# Nanobody replacements against a bacterial DUF4402 domain-containing protein

The nanobody covered a surface of strands and loops on its target, a bacterial DUF4402 domain-containing protein, where aromatic and aliphatic side chains lay among several arginines.

Target sequence: MRSYLFAAAVMSLFATPALAQSGNVETRTGTIRAQVVRPLVLSHWSGFALRFGRFTAGTTPGTVVITASGGATATGGTTFVSGSTTATDRLIARGEPNRLISITTGPGSVSNGSATMSFTTVPSLPAGFIPAAGAGFFTVGGTLSVPSGQAPGNYTGTYPVTVSYN

Starting nanobody: QVQLVESGGGLVQPGGSLRLSCVDSRSILSLYSNNWYRQAPGKERELVAALSRGGDAGYADSVKGRFTISRDNAKNTVYLQMRDLKPEDTAVYYCNLQPEVEFSDGPWGQGTQVTVSS

Backbone model:
């Protein structure tokens, strides 16, 4: 009964699956992964603005359209005046080189202190890769709604811009 | 084939002036945003001045009031006039063209060294 094989089997009996099963503590190793990326920073230099120019409001509604590429048109009752200057806005995104970002611009309104006009905006692209230099410009165009008989004056306003990593 | 060539760098004392030039062999400056970047040793490249296709100029806060960007289309040249130079302006200065509707690098120059030391 006490063969060499039975001594090994008795050792296996002491190895004792019951000891492992009766433990009140279990420990395992987990894996943690993390990535640190450069902060995404949006900057606007004071020399740039979305400029709808100078125009007259007519007896019918119209618009002023500034494309993201810089084209400018006036429609309907709206007519540009001589010497009018128009411009896209320009913003700088800085972040992780070669990382994809999303670009969103929202609508706004402009005011002369008492009267308002609404506008929509369009960025030059809805998404793009941060350039290898870590920063780059994008432009913002828009469409201004000009009611018939809109009050004269200098109109100013703001619009929201959001950039995010994808 | 396409080259932007910067020139006008050098050694200058604090408070001094330099005018950098960037010559474009393809005569395309007016089709692009014209940008100046600089890179100091051990630092990331930073945008310091930009001139839009429409002629609007913008500047980083660190150089605003001291630097002026301009373009001469007849000479295919963009300039960076630097005045009241400070030791912090020491860097290699690069010109760059960027398409107005693309968020990407355009052509770069090889750079010109500016050193401001007493």
């Amino acid at each position: 009964m006490r063969s060499y094989l039975f001594a090994a089997a008795v050792m296996s009996l002491f190895a004792t699956p019951a000891l492992a099963q009766s433990g009140n503590v279990e420990t395992r190793t987990g894996t943690i992964r993390a990535q640190v990326v450069r902060p995404l920073v949006l900057s606007h230099w004071s020399g740039f603005a979305l400029r709808f120019g100078r125009f007259t409001a007519g007896t019918t509604p119209g618009t002023v359209v500034i494309t993201a590429s810089g084209g400018a048109t006036a429609t309907g009752g709206t007519t540009f005046v001589s010497g009018s200057t128009t411009a896209t806005d320009r913003l700088i995104a800085r972040g992780e080189p070669n990382r994809l970002i999303s670009i969103t611009t929202g609508p706004g309104s402009v005011s002369n202190g008492s009267a308002t006009m609404s506008f929509t905006t369009v960025p030059s692209l809805p998404a793009g890769f941060i350039p290898a230099a870590g920063a780059g410009f994008f432009t913002v165009g828009g469409t201004l709604s000009v009611p018939s008989g809109q009050a004269p004056g200098n109109y100013t306003g703001t619009y929201p811009v959001t950039v995010s990593y994808n | 084939q396409v080259q932007l060539v910067e020139s006008g760098g050098g050694l200058v004392q604090p408070g001094g002036s330099l005018r950098l030039s960037c010559v474009d062999s393809r005569s395309i400056l007016s089709l692009y945003s014209n940008n100046w970047y600089r890179q100091a040793p051990g630092k990331e490249r930073e945008l310091v001045a930009a001139l839009s296709r429409g002629g609007d100029a913008g500047y980083a806060d660190s150089v605003k009031g001291r630097f002026t960007i301009s373009r001469d289309n007849a000479k295919n040249t963009v300039y960076l006039q630097m005045r009241d130079l400070k030791p912090e302006d020491t860097a290699v200065y690069y010109c760059n063209l960027q398409p107005e509707v693309e968020f990407s690098d355009g052509p770069w120059g090889q750079g010109t060294q500016v050193t401001v030391s007493s």

All structures and binding outcomes were computed, and none was measured in the lab. Numbering is sequential along each chain and follows no antibody scheme. Each variant was built on and compared with the reference, the best design up to that point.

## 1. A50P/A57W/E100M

In CDR2, A50 rested on target F137 and A57 grazed target G47 and F48. In CDR3, E100 formed a salt bridge with target R90. Together, the replacements worsened predicted binding, and the starting design remained the reference.

The variant could not be placed reliably. Removing the acid or forcing proline into a strand may have hurt.

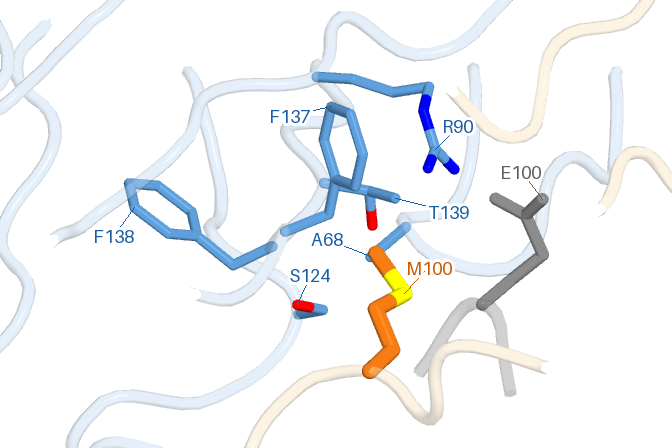
E100M overlaid on the earlier pose, with the old side chain gray, the new one orange and target A68, R90, S124, F137, F138 and T139 blue. The close-ups each come from a single predicted structure, whose polar contacts are dashed; some don't hold up in repeat predictions, and the text doesn't count them.

## 2. Y59F/P99R

Y59 in CDR2 brushed target W45, while P99 in CDR3 had no stable contact. The Y59F/P99R variant was predicted to bind better and became the reference.

F59 still only brushed W45, and R99 found no steady partner. Binder N35 gained contact with target F137, and binder S52 lost its packing against target R90. These contacts did not explain the gain.

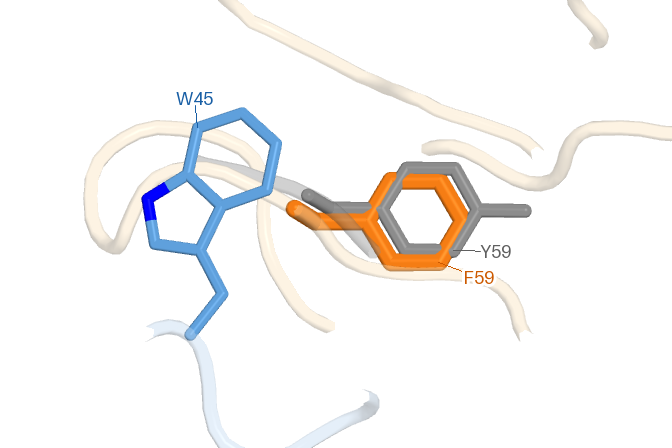
Y59F beside target W45.

## 3. A57Y/F103L

A57 grazed target G47 and F48, while F103 in CDR3 lay in a hydrophobic patch including target I101, L125, F129, I130 and F137. Relative to the reference, A57Y/F103L made the modelled interaction weaker and was dropped.

Y57 added no contact. L103 covered less of the patch, and binder E100 lost its salt bridge to target R90. Either loss could have mattered.

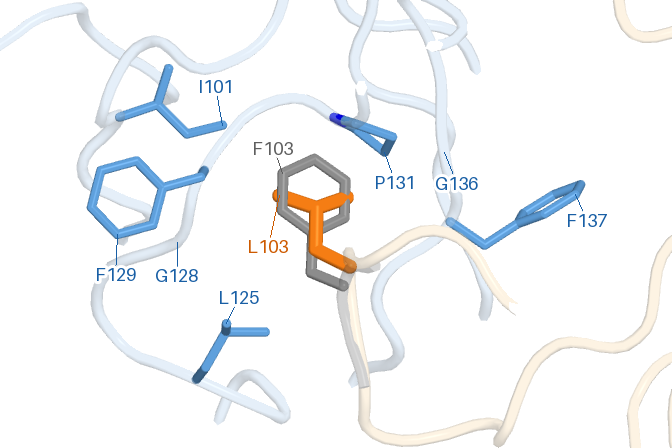
F103L among target I101, L125, F129, P131 and F137.

## 4. A50M/F103M

A50 reached only target F137, and F103 occupied the hydrophobic patch. The two methionines greatly improved predicted binding and were carried forward.

M50 spanned target W45, F48, R90, I92 and F137, while M103 made a smaller footprint on target I101, I130, G136 and F138. Target F137 gained binder S33 as a partner and lost binder N35 and L47. The long, flexible M50 probably filled space that alanine had left empty, although neither replacement was tested alone.

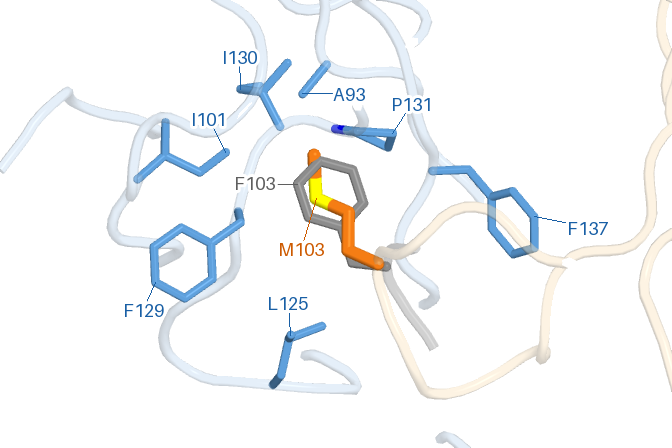
F103M among target I101, L125, F129, I130 and F137.

## 5. D56S/V101W

D56 in CDR2 lay against target F48 and paired with target R51. V101 in CDR3 touched target S69 and S124. The D56S/V101W variant was predicted to bind far worse and was discarded.

S56 kept the F48 contact without the salt bridge, and W101 retained only S69. Losing the charge pair probably hurt, and tryptophan may have suited the small polar neighbours poorly.

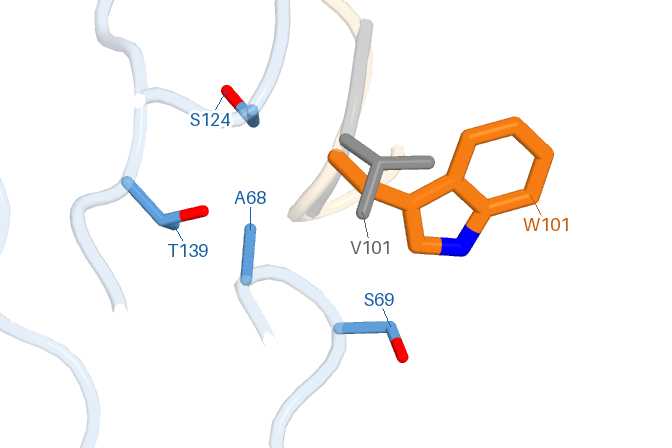
V101W near target A68, S69, S124 and T139.

## 6. S33Y/V101I/D105G

S33 in CDR1 hydrogen-bonded to target R90 and touched target F137. V101 met target S69 and S124, and D105 in CDR3 bonded to the backbone of target A133. Against the reference, these replacements made the computed interaction much weaker and were not kept.

Y33 retained only F137, I101 made glancing contacts, and G105 made no steady ones. The framework gained contacts with target R94 and A133, but binder D56 left target F48 and R51. The bulky tyrosine may have shifted the nanobody.

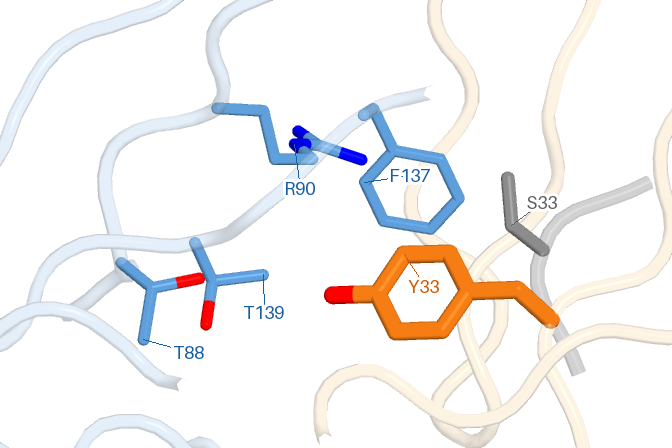
S33Y near target T88, R90, F137 and T139.

## 7. S33P/S52G

S33 engaged target R90 and F137, while S52 in CDR2 skimmed target F48 and R90. The pair sharply worsened predicted binding and was set aside.

No dependable pose emerged. Proline removed the hydroxyl available to R90, and both replacements may have disturbed the local backbone.

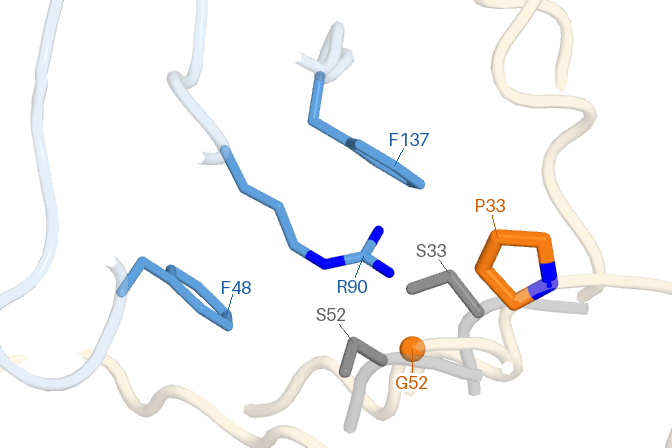
S33P/S52G near target F48, R90 and F137.

## 8. S52Y/R53S/E100Y

S52 and R53 in CDR2 both lightly touched target R90, the salt-bridge partner of binder E100. The S52Y/R53S/E100Y variant was expected to bind much worse, so the reference stood.

Y52 leaned on R90 and Y100 on target F137, while S53 had no stable partner. Binder S33 and M50 lost their R90 contacts, and binder D56 switched from target R51 to R90. Aromatic packing apparently could not replace the original polar network.

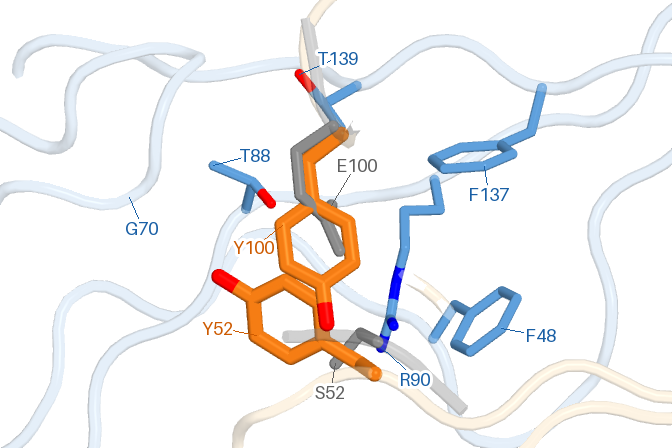
E100Y and S52Y near target F48, T88, R90, F137 and T139.

## 9. F59V/Q98Y/M103Y

F59 brushed target W45, Q98 in CDR3 touched target F137 and bonded to its backbone, and M103 sat in the hydrophobic patch. Relative to the reference, the replacements made the predicted interaction far weaker and were dropped.

V59 still brushed W45, Y98 kept the backbone bond, and Y103 added one to target A93. However, the links from binder S33 to target R90 and binder D56 to target R51 disappeared. Accommodating two rings may have displaced the other loops.

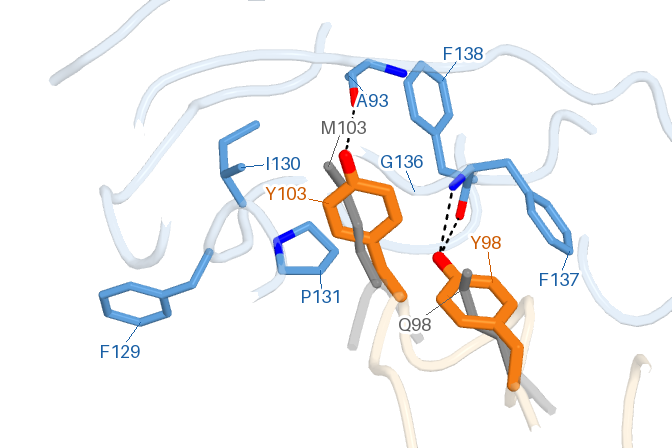
M103Y and Q98Y among target A93, F129, P131, G136, F137 and F138.

## 10. M50H/G58M/D105W

M50 filled the space between target W45, F48 and F137, G58 in CDR2 skimmed the first two, and D105 bonded to target A133. The combination greatly worsened modelled binding and was discarded.

Its placement was too uncertain to assign contacts. Polar histidine may have suited the aromatic cluster poorly, or the two larger side chains may have crowded the interface.

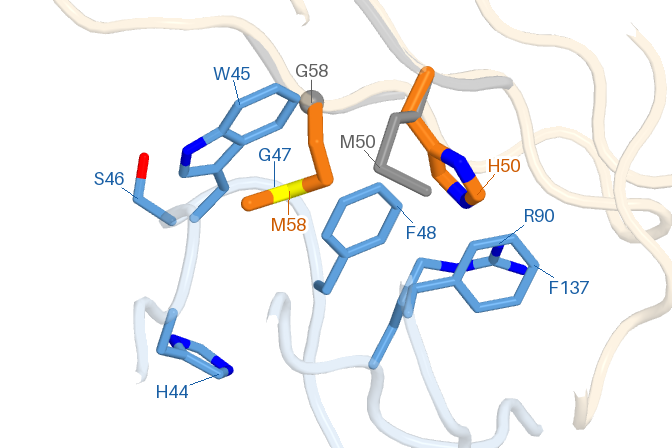
M50H/G58M overlaid on the earlier pose, near target W45, F48, R90 and F137.

## 11. M50A/F59Y

This variant restored two starting residues, replacing M50 in the target's aromatic cluster and F59 beside target W45. It was predicted to bind far worse and was not kept.

A50 touched target W45 and F137 but fell short of F48, R90 and I92, while Y59 brushed W45 as before. Lost packing at position 50 was the likelier cause, though position 59 may have contributed.

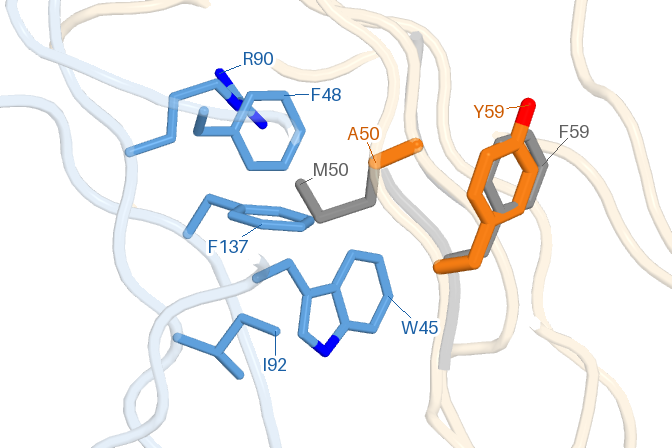
M50A/F59Y near target W45, F48, R90, I92 and F137.

## 12. D56Y/A57P/D105E

D56 paired with target R51, A57 grazed target G47 and F48, and D105 bonded to target A133. Compared with the reference, the replacements made the computed interaction much weaker and were set aside.

Y56 lay against target F48, R51 and A87, P57 stayed peripheral, and E105 exchanged the backbone bond for contact with target P131. The extra packing probably did not offset the lost salt bridge.

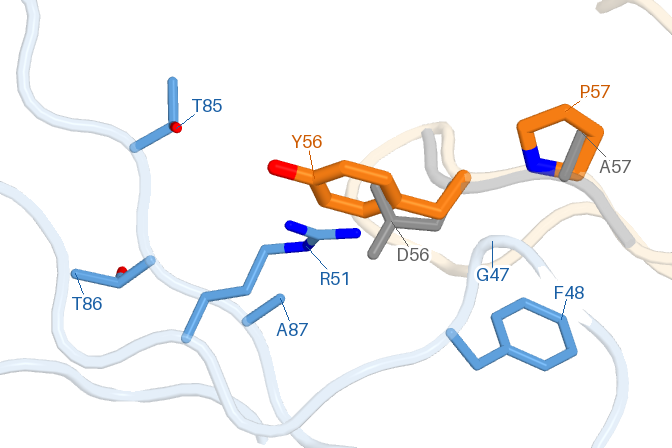
D56Y/A57P near target G47, F48, R51 and A87.

## 13. M50V/Q98L/M103Y

M50 and M103 occupied the target's two nonpolar sites, and Q98 bonded to the backbone of target F137. Replacing all three severely worsened predicted binding, leaving the reference unchanged.

The complex could not be modelled with confidence. Valine's shorter reach, leucine's lack of a polar group and tyrosine's bulk were all plausible causes.

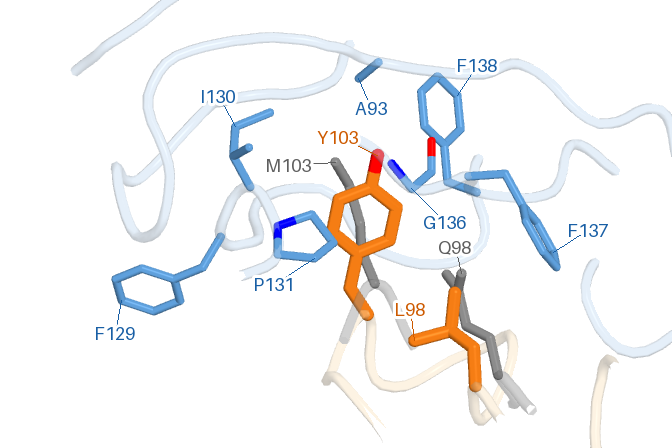
M103Y and Q98L among target A93, F129, I130, G136 and F137.

## 14. S52R/V101T/D105T

S52 skimmed target F48 and R90, V101 touched target S69 and S124, and D105 bonded to target A133. The S52R/V101T/D105T variant was predicted to bind far worse and was dropped.

No reliable arrangement was found. A long, positive side chain at position 52 may have crowded or repelled target R90.

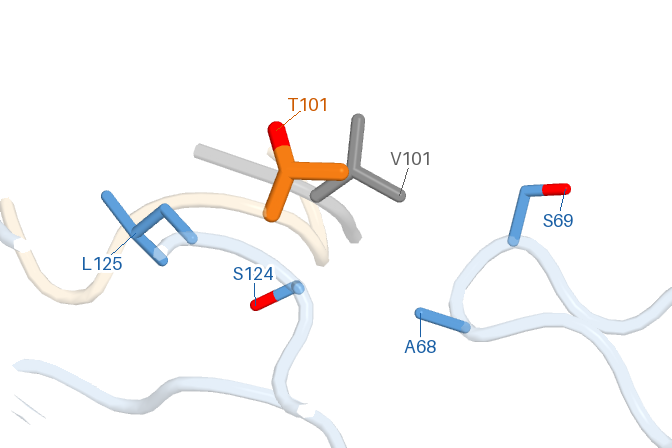
V101T overlaid on the earlier pose, near target A68, S69, S124 and L125.

## 15. R53T/V101T/D105T

R53 lightly touched target S69 and R90, V101 met target S69 and S124, and D105 bonded to target A133. Relative to the reference, R53T/V101T/D105T made the predicted interaction stronger and was kept.

T101 retained S69, while T53 and T105 had no steady partners. Binder R45 gained contact with target A133, and binder M103 with target G128. The previous variant shared both CDR3 threonines, so the difference between the two lay at positions 52 and 53. Less positive charge near R90 may have helped, although removing R53 had not rescued variant 8.

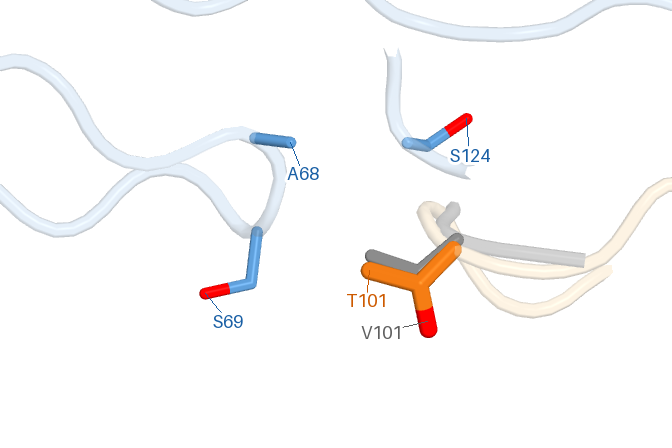
V101T near target A68, S69 and S124.

## The final design and what the target favored

The best design carried A50M/R53T/Y59F/P99R/V101T/F103M/D105T. Its interface was modelled confidently, and it was predicted to bind far better than the start.

Final sequence: QVQLVESGGGLVQPGGSLRLSCVDSRSILSLYSNNWYRQAPGKERELVAMLSTGGDAGFADSVKGRFTISRDNAKNTVYLQMRDLKPEDTAVYYCNLQRETEMSTGPWGQGTQVTVSS

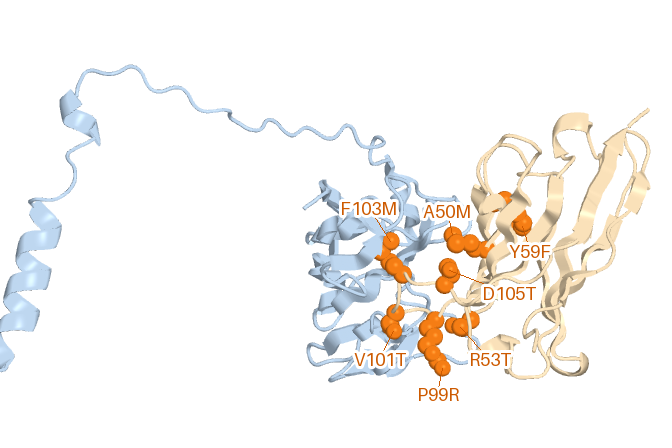
The final complex, with the target pale blue, the binder pale orange and side chains that differ from the start as orange spheres.

The predictions favored flexible nonpolar side chains at two binder positions: M50 reaching among target W45, F48, I92 and F137, and M103 against target I101 and L125. Around them, they favored acids at binder 56 and 100 for target R51 and R90, a small hydroxyl at 33 for R90, and glutamine at 98 for the backbone of target F137. Framework residues completed the interface, including binder E44 paired with target R38 and binder L47 on target W45 and I92.

Because replacements always came in groups, the cautions are inferences. The predictions argued against shortening position 50, breaking either CDR salt bridge, crowding target R90 with bulk or positive charge, and introducing large rings or prolines into the contacting loops.